# Designing a minibinder for RuvC, swap by swap

The target is the crossover junction endodeoxyribonuclease RuvC from Bdellovibrionales.

Target sequence: MIKILGIDPGSQVTGFGLLSLHSGRVQVMTYGIIQLKKESENFNERIHLLAQNLDILFSKYQPQIVSIEKIFLGKNPDSAFKLGHARGVCIQKAMENKAQVFEYSTREVKKGITGSGGADKHQVNEVLKHLLGLKTINYLDASDALALAFYHTSRVEINKKWQEMV

Starting binder: MELEELFKELEKAIKDKDSKKIQELVAKLKQKIVEIAKKNKNKKELFKFLEKFLEKAFKKTKLDPDNKDDVLLFIVHLKFIIQQLKN

In silico complex, binder last:
């Protein structure tokens, strides 16, 4: 059984989604958000809270794989740096817990799930909930995290399926 | 014909790069999915999504047997969706 943790990092809100893959079957184990801004206005405290919440997730579920979004630099340097700090914490906790880290672009995840790299978040959410057997996915950050986990799951199954056909 | 048998035939047709057989088997899969949805009214929304998924896969992007990623991604996603139909 392989456990894949998708993480959508953020200094105000961080999304997570955990999938298990066993004998070609995908199941949602948990998903949600970590509301860091709601707990503290201090950026350094939010980074610490993020690390503490990740410690809980890794201790409880022990995922072997972390799927995380590649960095995209937007127009706001301050937001990019804060995102980088949050992302750095996520990677550090993955490595500390001996998980492999895989990075994927937004475009490749959208294309892999919907067939279009230009799909919007609602289109991705609609396809993803059907692939995972969920009625709804309530939080966009959690949906993005589940999308990252699912995309990696699909890559694992693609590799296995191709080897079976050879 | 059962879904498992249709899947095995589709996988073989993809390996053999038989585009005509792939199209025939996709049509049979659509018919079989309709039959399953009629027996499982709780899955009606999932059936409508799967029908649209198959139409988009074959209308916008013709399955190219030489594009391994497109073909295998389609098979993997179709298997996941059908897994949800059987639950």

All structures and outcomes here are model predictions, untested by experiment.

## 1. What does D69→N do in the binder's helix 4?

Prediction: The swap is predicted to weaken binding. It removes a negative charge while keeping a similar shape. Neither this candidate nor the starting design docks reliably, so contacts cannot explain the difference.

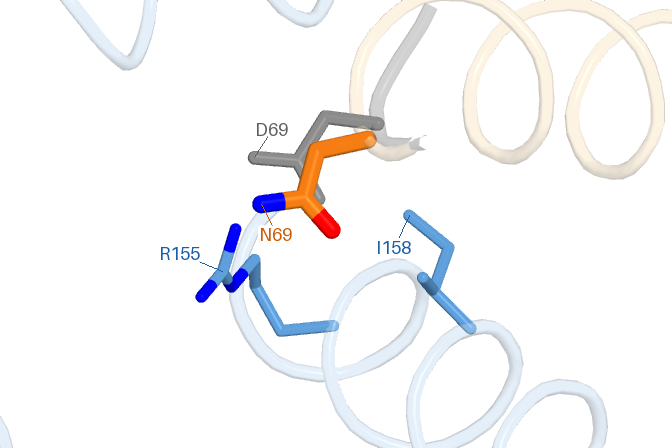
D69→N with target R155 and I158, showing the old side chain in gray, the new one in orange and target residues in blue. The close-ups each come from a single predicted structure, whose polar contacts are dashed; the text counts only contacts that most of the models share.

## 2. What about E11→K in helix 1?

Prediction: This charge reversal is predicted to diminish binding. The binder's placement is again uncertain, leaving the cause open.

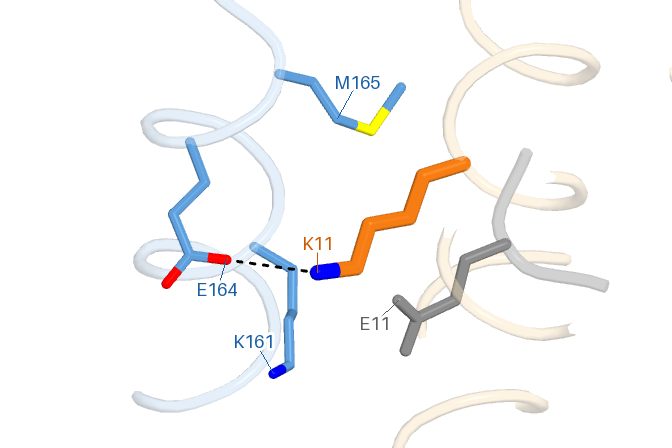
E11→K with target K161, E164 and M165.

## 3. How do K68→E and F80→Y fare in helix 4?

Prediction: Together they are predicted to destabilize the complex. One reverses a charge and the other adds a hydroxyl to a ring, but without a dependable pose neither can be singled out.

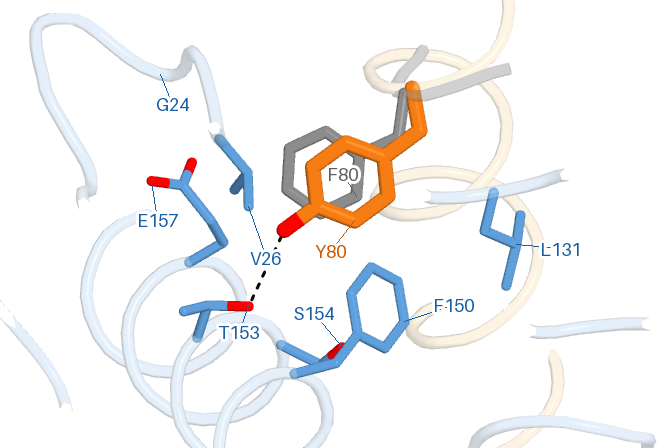
F80→Y with target residues including V26, F150 and T153.

## 4. What happens with L72→H in helix 4?

Prediction: Histidine is predicted to weaken binding. It is more polar than leucine, though the docking remains too uncertain to link that to any contact. The starting sequence is still the best design so far.

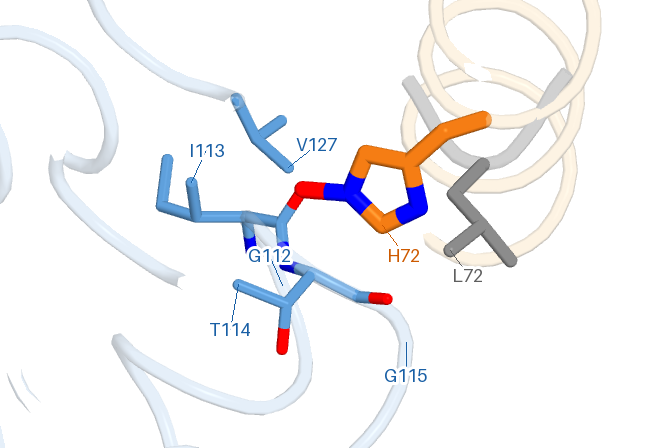
L72→H with target G112, I113, T114, G115 and V127, the old binder overlaid on the new pose.

## 5. What does K68→Y do in helix 4?

Prediction: The swap is predicted to strengthen binding. A well-defined pose emerges, with binder Y68 resting against target W162. A broad aromatic ring plausibly suits that tryptophan better than a flexible, charged lysine. This candidate becomes the best design so far.

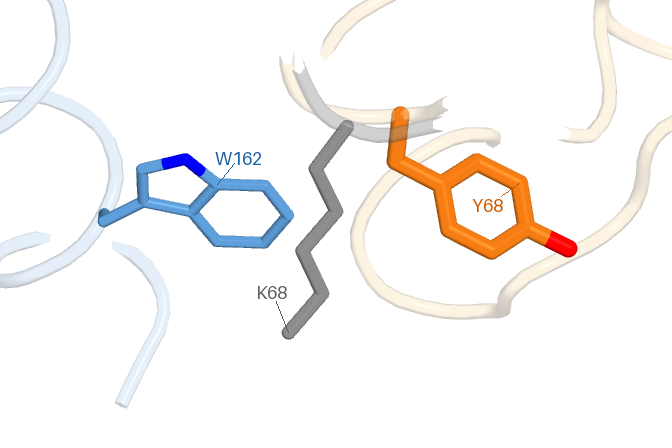
K68→Y with target W162.

## 6. What about E11→A, E45→A, F53→I and L73→F?

Prediction: The set is predicted to diminish binding sharply, and the docking becomes unreliable. In the best design so far, helix 1's E11 forms a salt bridge with target K161 and touches M165, while helix 4's L73 fits against target G112 and I158. Alanine cannot make that bridge, and phenylalanine may crowd that fit. Helix 3's E45 and F53 only graze the target to begin with. Any of the swaps could contribute.

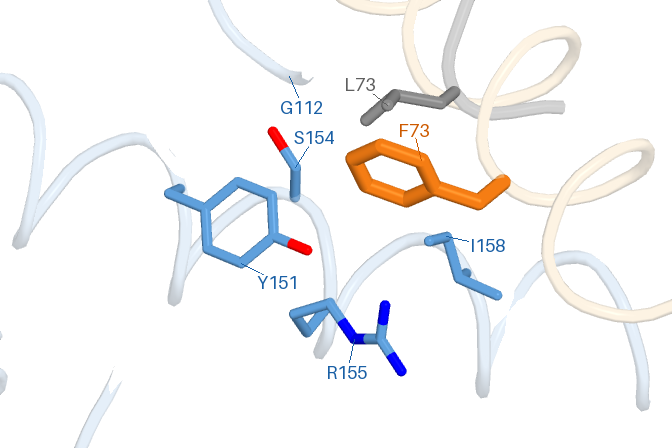
L73→F with target residues including G112 and I158.

## 7. How does helix 4 take Y68→M, L72→V and H77→Y?

Prediction: These swaps are predicted to destabilize the complex greatly, leaving no clear pose. Beforehand, binder Y68 and L72 share target W162, and L72 also meets I158 and K161. Binder H77 hydrogen-bonds to target S154 and the G112 backbone, beside L131 and F150. Losing a ring at 68, shortening 72 or enlarging 77 could each spoil the fit.

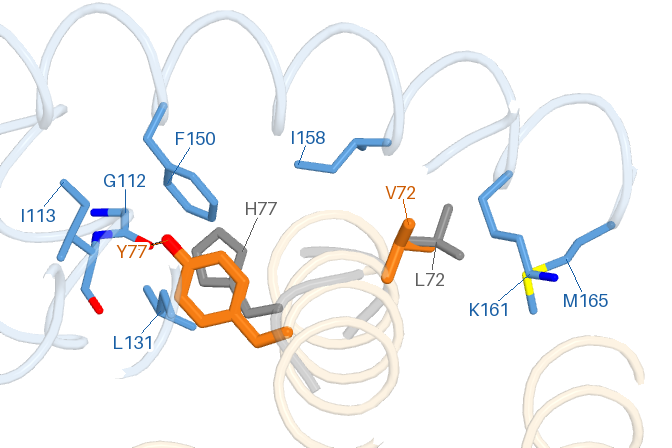
H77→Y and L72→V with target residues including G112, L131, F150 and I158.

## 8. What does I14→V do in helix 1?

Prediction: Valine is predicted to boost binding. Although a carbon smaller, it touches target W162 and M165 just as isoleucine does, while binder E11 loses its contact with M165. The contacts offer no clear reason for the gain. V14 joins Y68 in the best design so far.

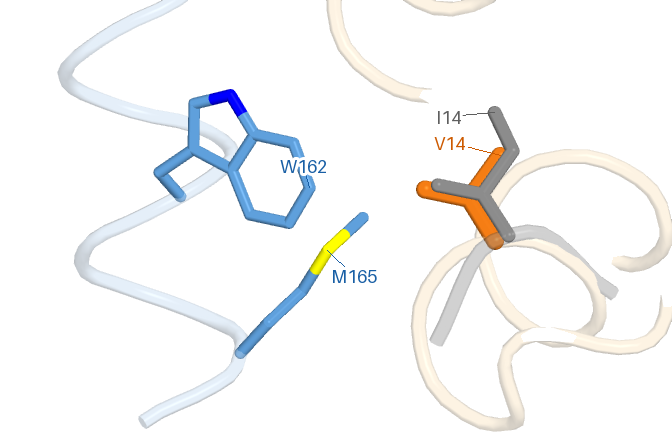
I14→V with target W162 and M165.

## 9. What happens with K56→Q, L72→F, K79→R and Q84→M?

Prediction: The combination is predicted to weaken binding severely, and the pose becomes uncertain. Helix 3's K56 starts out only brushing target T114. In helix 4, L72 nestles among target I158, K161, W162 and M165, where a ring may be too bulky. Arginine at 79 retains a positive charge near target K161, and methionine cannot reproduce Q84's hydrogen bond to the target H130 backbone. Their separate effects are unknown.

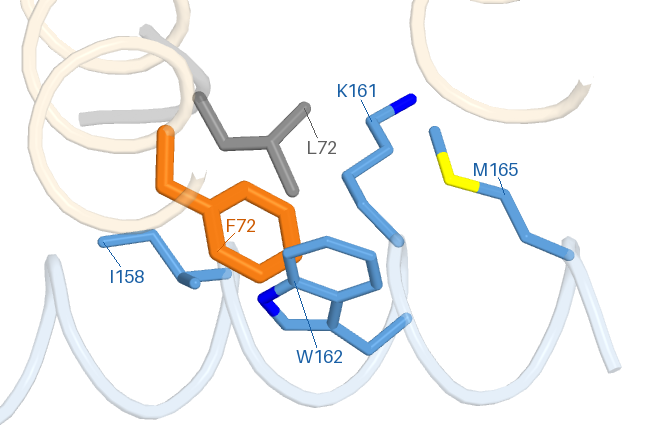
L72→F with target I158, K161, W162 and M165, the candidate overlaid on the earlier pose.

## 10. What about F53→E, F80→M and Q83→S?

Prediction: This candidate is predicted to diminish binding drastically and no longer docks convincingly. It gives up helix 4's F80 ring, which lies against target V26 and F150, and shortens Q83, which touches target R25. Lost packing is a plausible cause. Helix 3's F53 has no consistent target contact at this stage, but a charge there might disturb the binder's own fold.

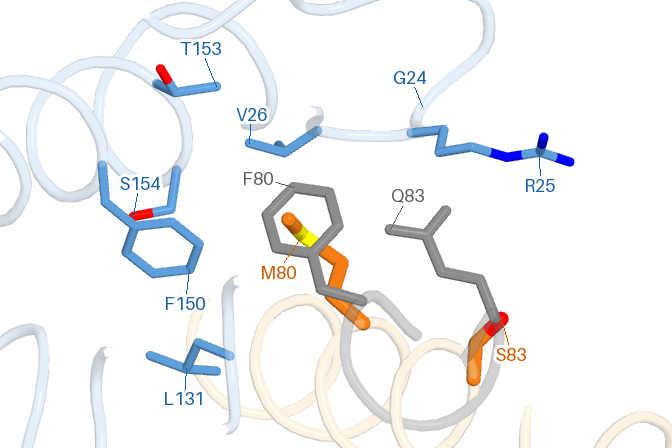
F80→M and Q83→S with target residues including R25, V26 and F150.

## 11. How do K15→Y, D70→M, K79→Q and Q84→N fare?

Prediction: The group is predicted to stabilize the complex. In helix 1, Y15 keeps lysine's contact with target M165 and adds W162. In helix 4, M70 reaches target K111 and G115, where aspartate had no lasting contact. Q79 replaces a like-charge pairing with target K161 with a hydrogen bond. N84 bonds to the target backbone at L131 as well as H130.

Elsewhere, binder L46 takes over from F49 at target H130, and binder F53 settles on target T114 and G115. Binder V14 lets go of target M165, and binder D69 loses a hydrogen bond to target W162. No single swap can claim the gain, and all are carried forward.

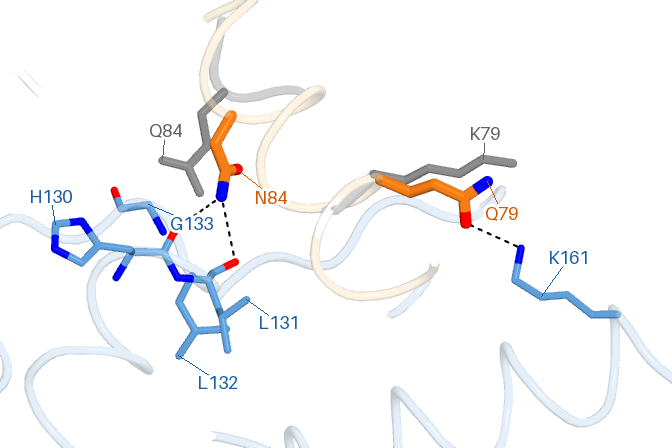
Q84→N and K79→Q with target H130, L131, L132, G133 and K161.

## 12. What do Y15→E and Q83→E do?

Prediction: The pair is predicted to destabilize the complex substantially. The pose shifts, and helix 1's E15 lacks tyrosine's contacts with target W162 and M165. Helix 4's E83 merely grazes target R25 and loses glutamine's hydrogen bond to the G24 backbone, perhaps because a carboxylate has no hydrogen to donate. Binder F53 also leaves target T114 and G115, while binder H77 trades its bond to the target I113 backbone for one to S154.

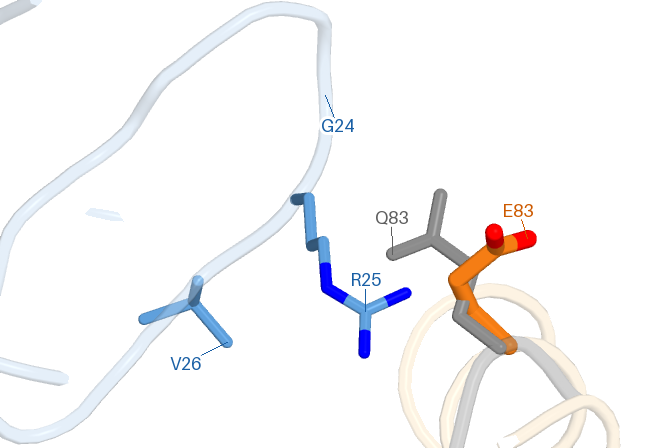
Q83→E with target G24, R25 and V26.

## 13. What happens with A37→S and H77→N?

Prediction: These swaps are predicted to strengthen binding. Position 37, in helix 2, has no regular target contact either way. In helix 4, N77 preserves histidine's hydrogen bonds to the target G112 and I113 backbone and its contacts with L131 and F150, though it stops packing against I113.

The smaller amide may let the helix settle better: binder L73, F80 and I81 gain contacts with target G112, R25 and H130, respectively. S37 could contribute too, and both enter the best design so far.

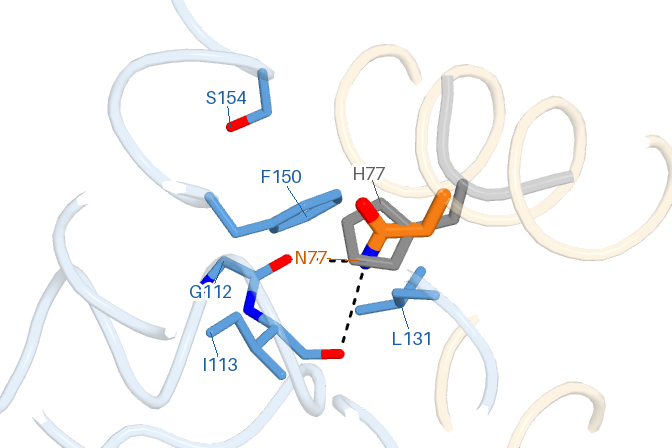
H77→N with target G112, I113, L131, F150 and S154.

## 14. What about E11→W, L46→I, F53→M and Q83→N?

Prediction: The set is predicted to weaken binding dramatically, with no trustworthy pose left. Tryptophan removes helix 1's salt bridge to target K161. The helix 3 swaps reshape L46, which touches target H130, and F53, which covers target T114 and G115. In helix 4, N83 may be too short to reach the target G24 backbone as glutamine does. The blame cannot be divided.

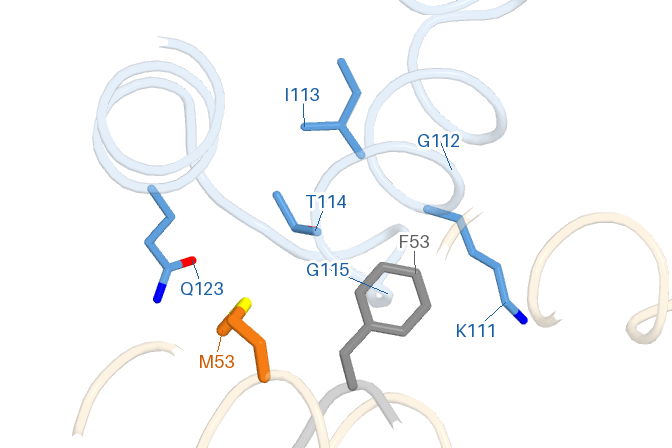
F53→M with target residues including T114 and G115.

## 15. What does N84→Q do in helix 4?

Prediction: Restoring glutamine is predicted to diminish binding. Q84 touches target L132 and G133 but loses asparagine's hydrogen bonds to the H130 and L131 backbone. Binder F80 and I81 also lose target R25 and H130, respectively. Glutamine does bond to H130 in an earlier design, but here the shorter amide seems better placed, so N84 stays.

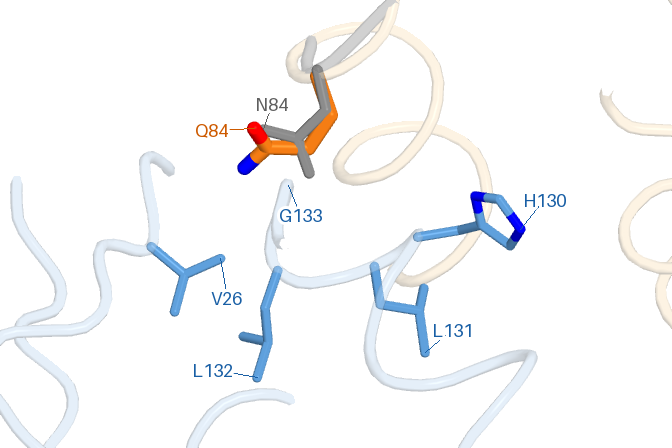
N84→Q with target residues including H130, L131, L132 and G133.

## 16. How do V14→I, K62→Q and M70→L fare?

Prediction: Together they are predicted to boost binding. Helix 1's restored I14 only brushes target W162, which valine packs against, and helix 3's position 62 has no stable target contact with either side chain. In helix 4, L70 keeps methionine's contact with target K111 but leaves G115. Binder K56 now touches that glycine and hydrogen-bonds to its backbone, which may explain the gain. All are kept, though none is tested alone here.

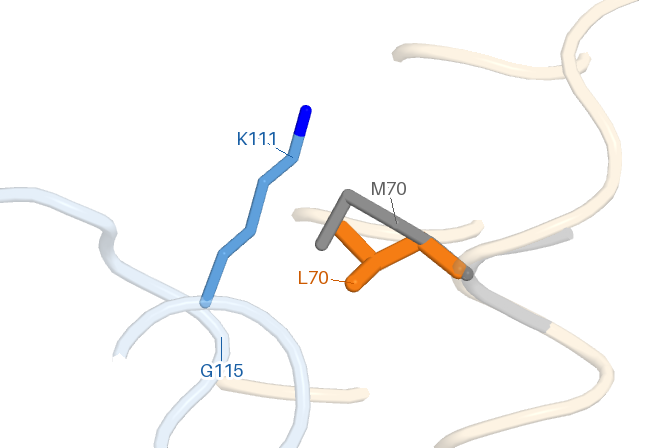
M70→L with target K111 and G115.

## What does RuvC want from a binder?

Candidate 16 is the best design overall, with a confidently modelled interface and predicted binding far stronger than the start's.

Final binder: MELEELFKELEKAIYDKDSKKIQELVAKLKQKIVEISKKNKNKKELFKFLEKFLEKAFKKTQLDPDNYDLVLLFIVNLQFIIQNLKN

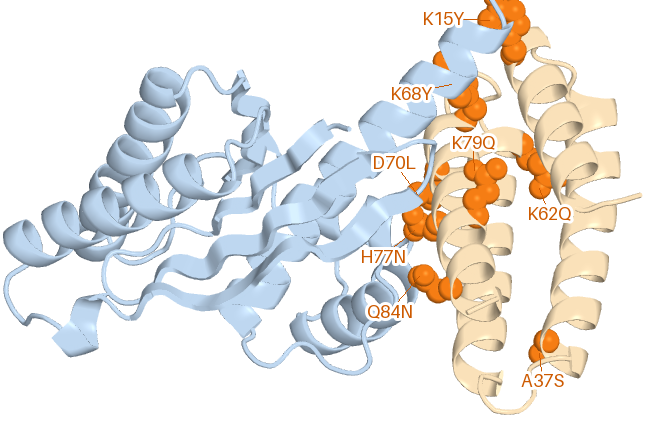
The final complex, with the target pale blue, the binder pale orange and side chains that differ from the start as orange spheres.

The predictions favor an interface built on the binder's helix 4. Tyrosines at binder 68 and, from helix 1, at 15 suit target W162. Leucines at binder 72 and 73 meet target I158, and binder F80 lies against target V26 and F150. From helix 3, L46 covers target H130 and F53 covers T114 and G115.

They also favor amides that bond to the target's backbone: short asparagines at binder 77 (for G112 and I113) and 84 (for H130 and L131), and glutamine at 83 (for G24). Target K161 is well matched by an acid at binder 11 and a neutral glutamine at 79.

The predictions argue against lysine at binder 11 or 68, histidine at 72, asparagine at 69 and glutamine at 84. Larger rings at 72, 73 or 77, loss of the ring at 80, and glutamate at 15 or 83 also look risky, though that evidence comes only from combined swaps.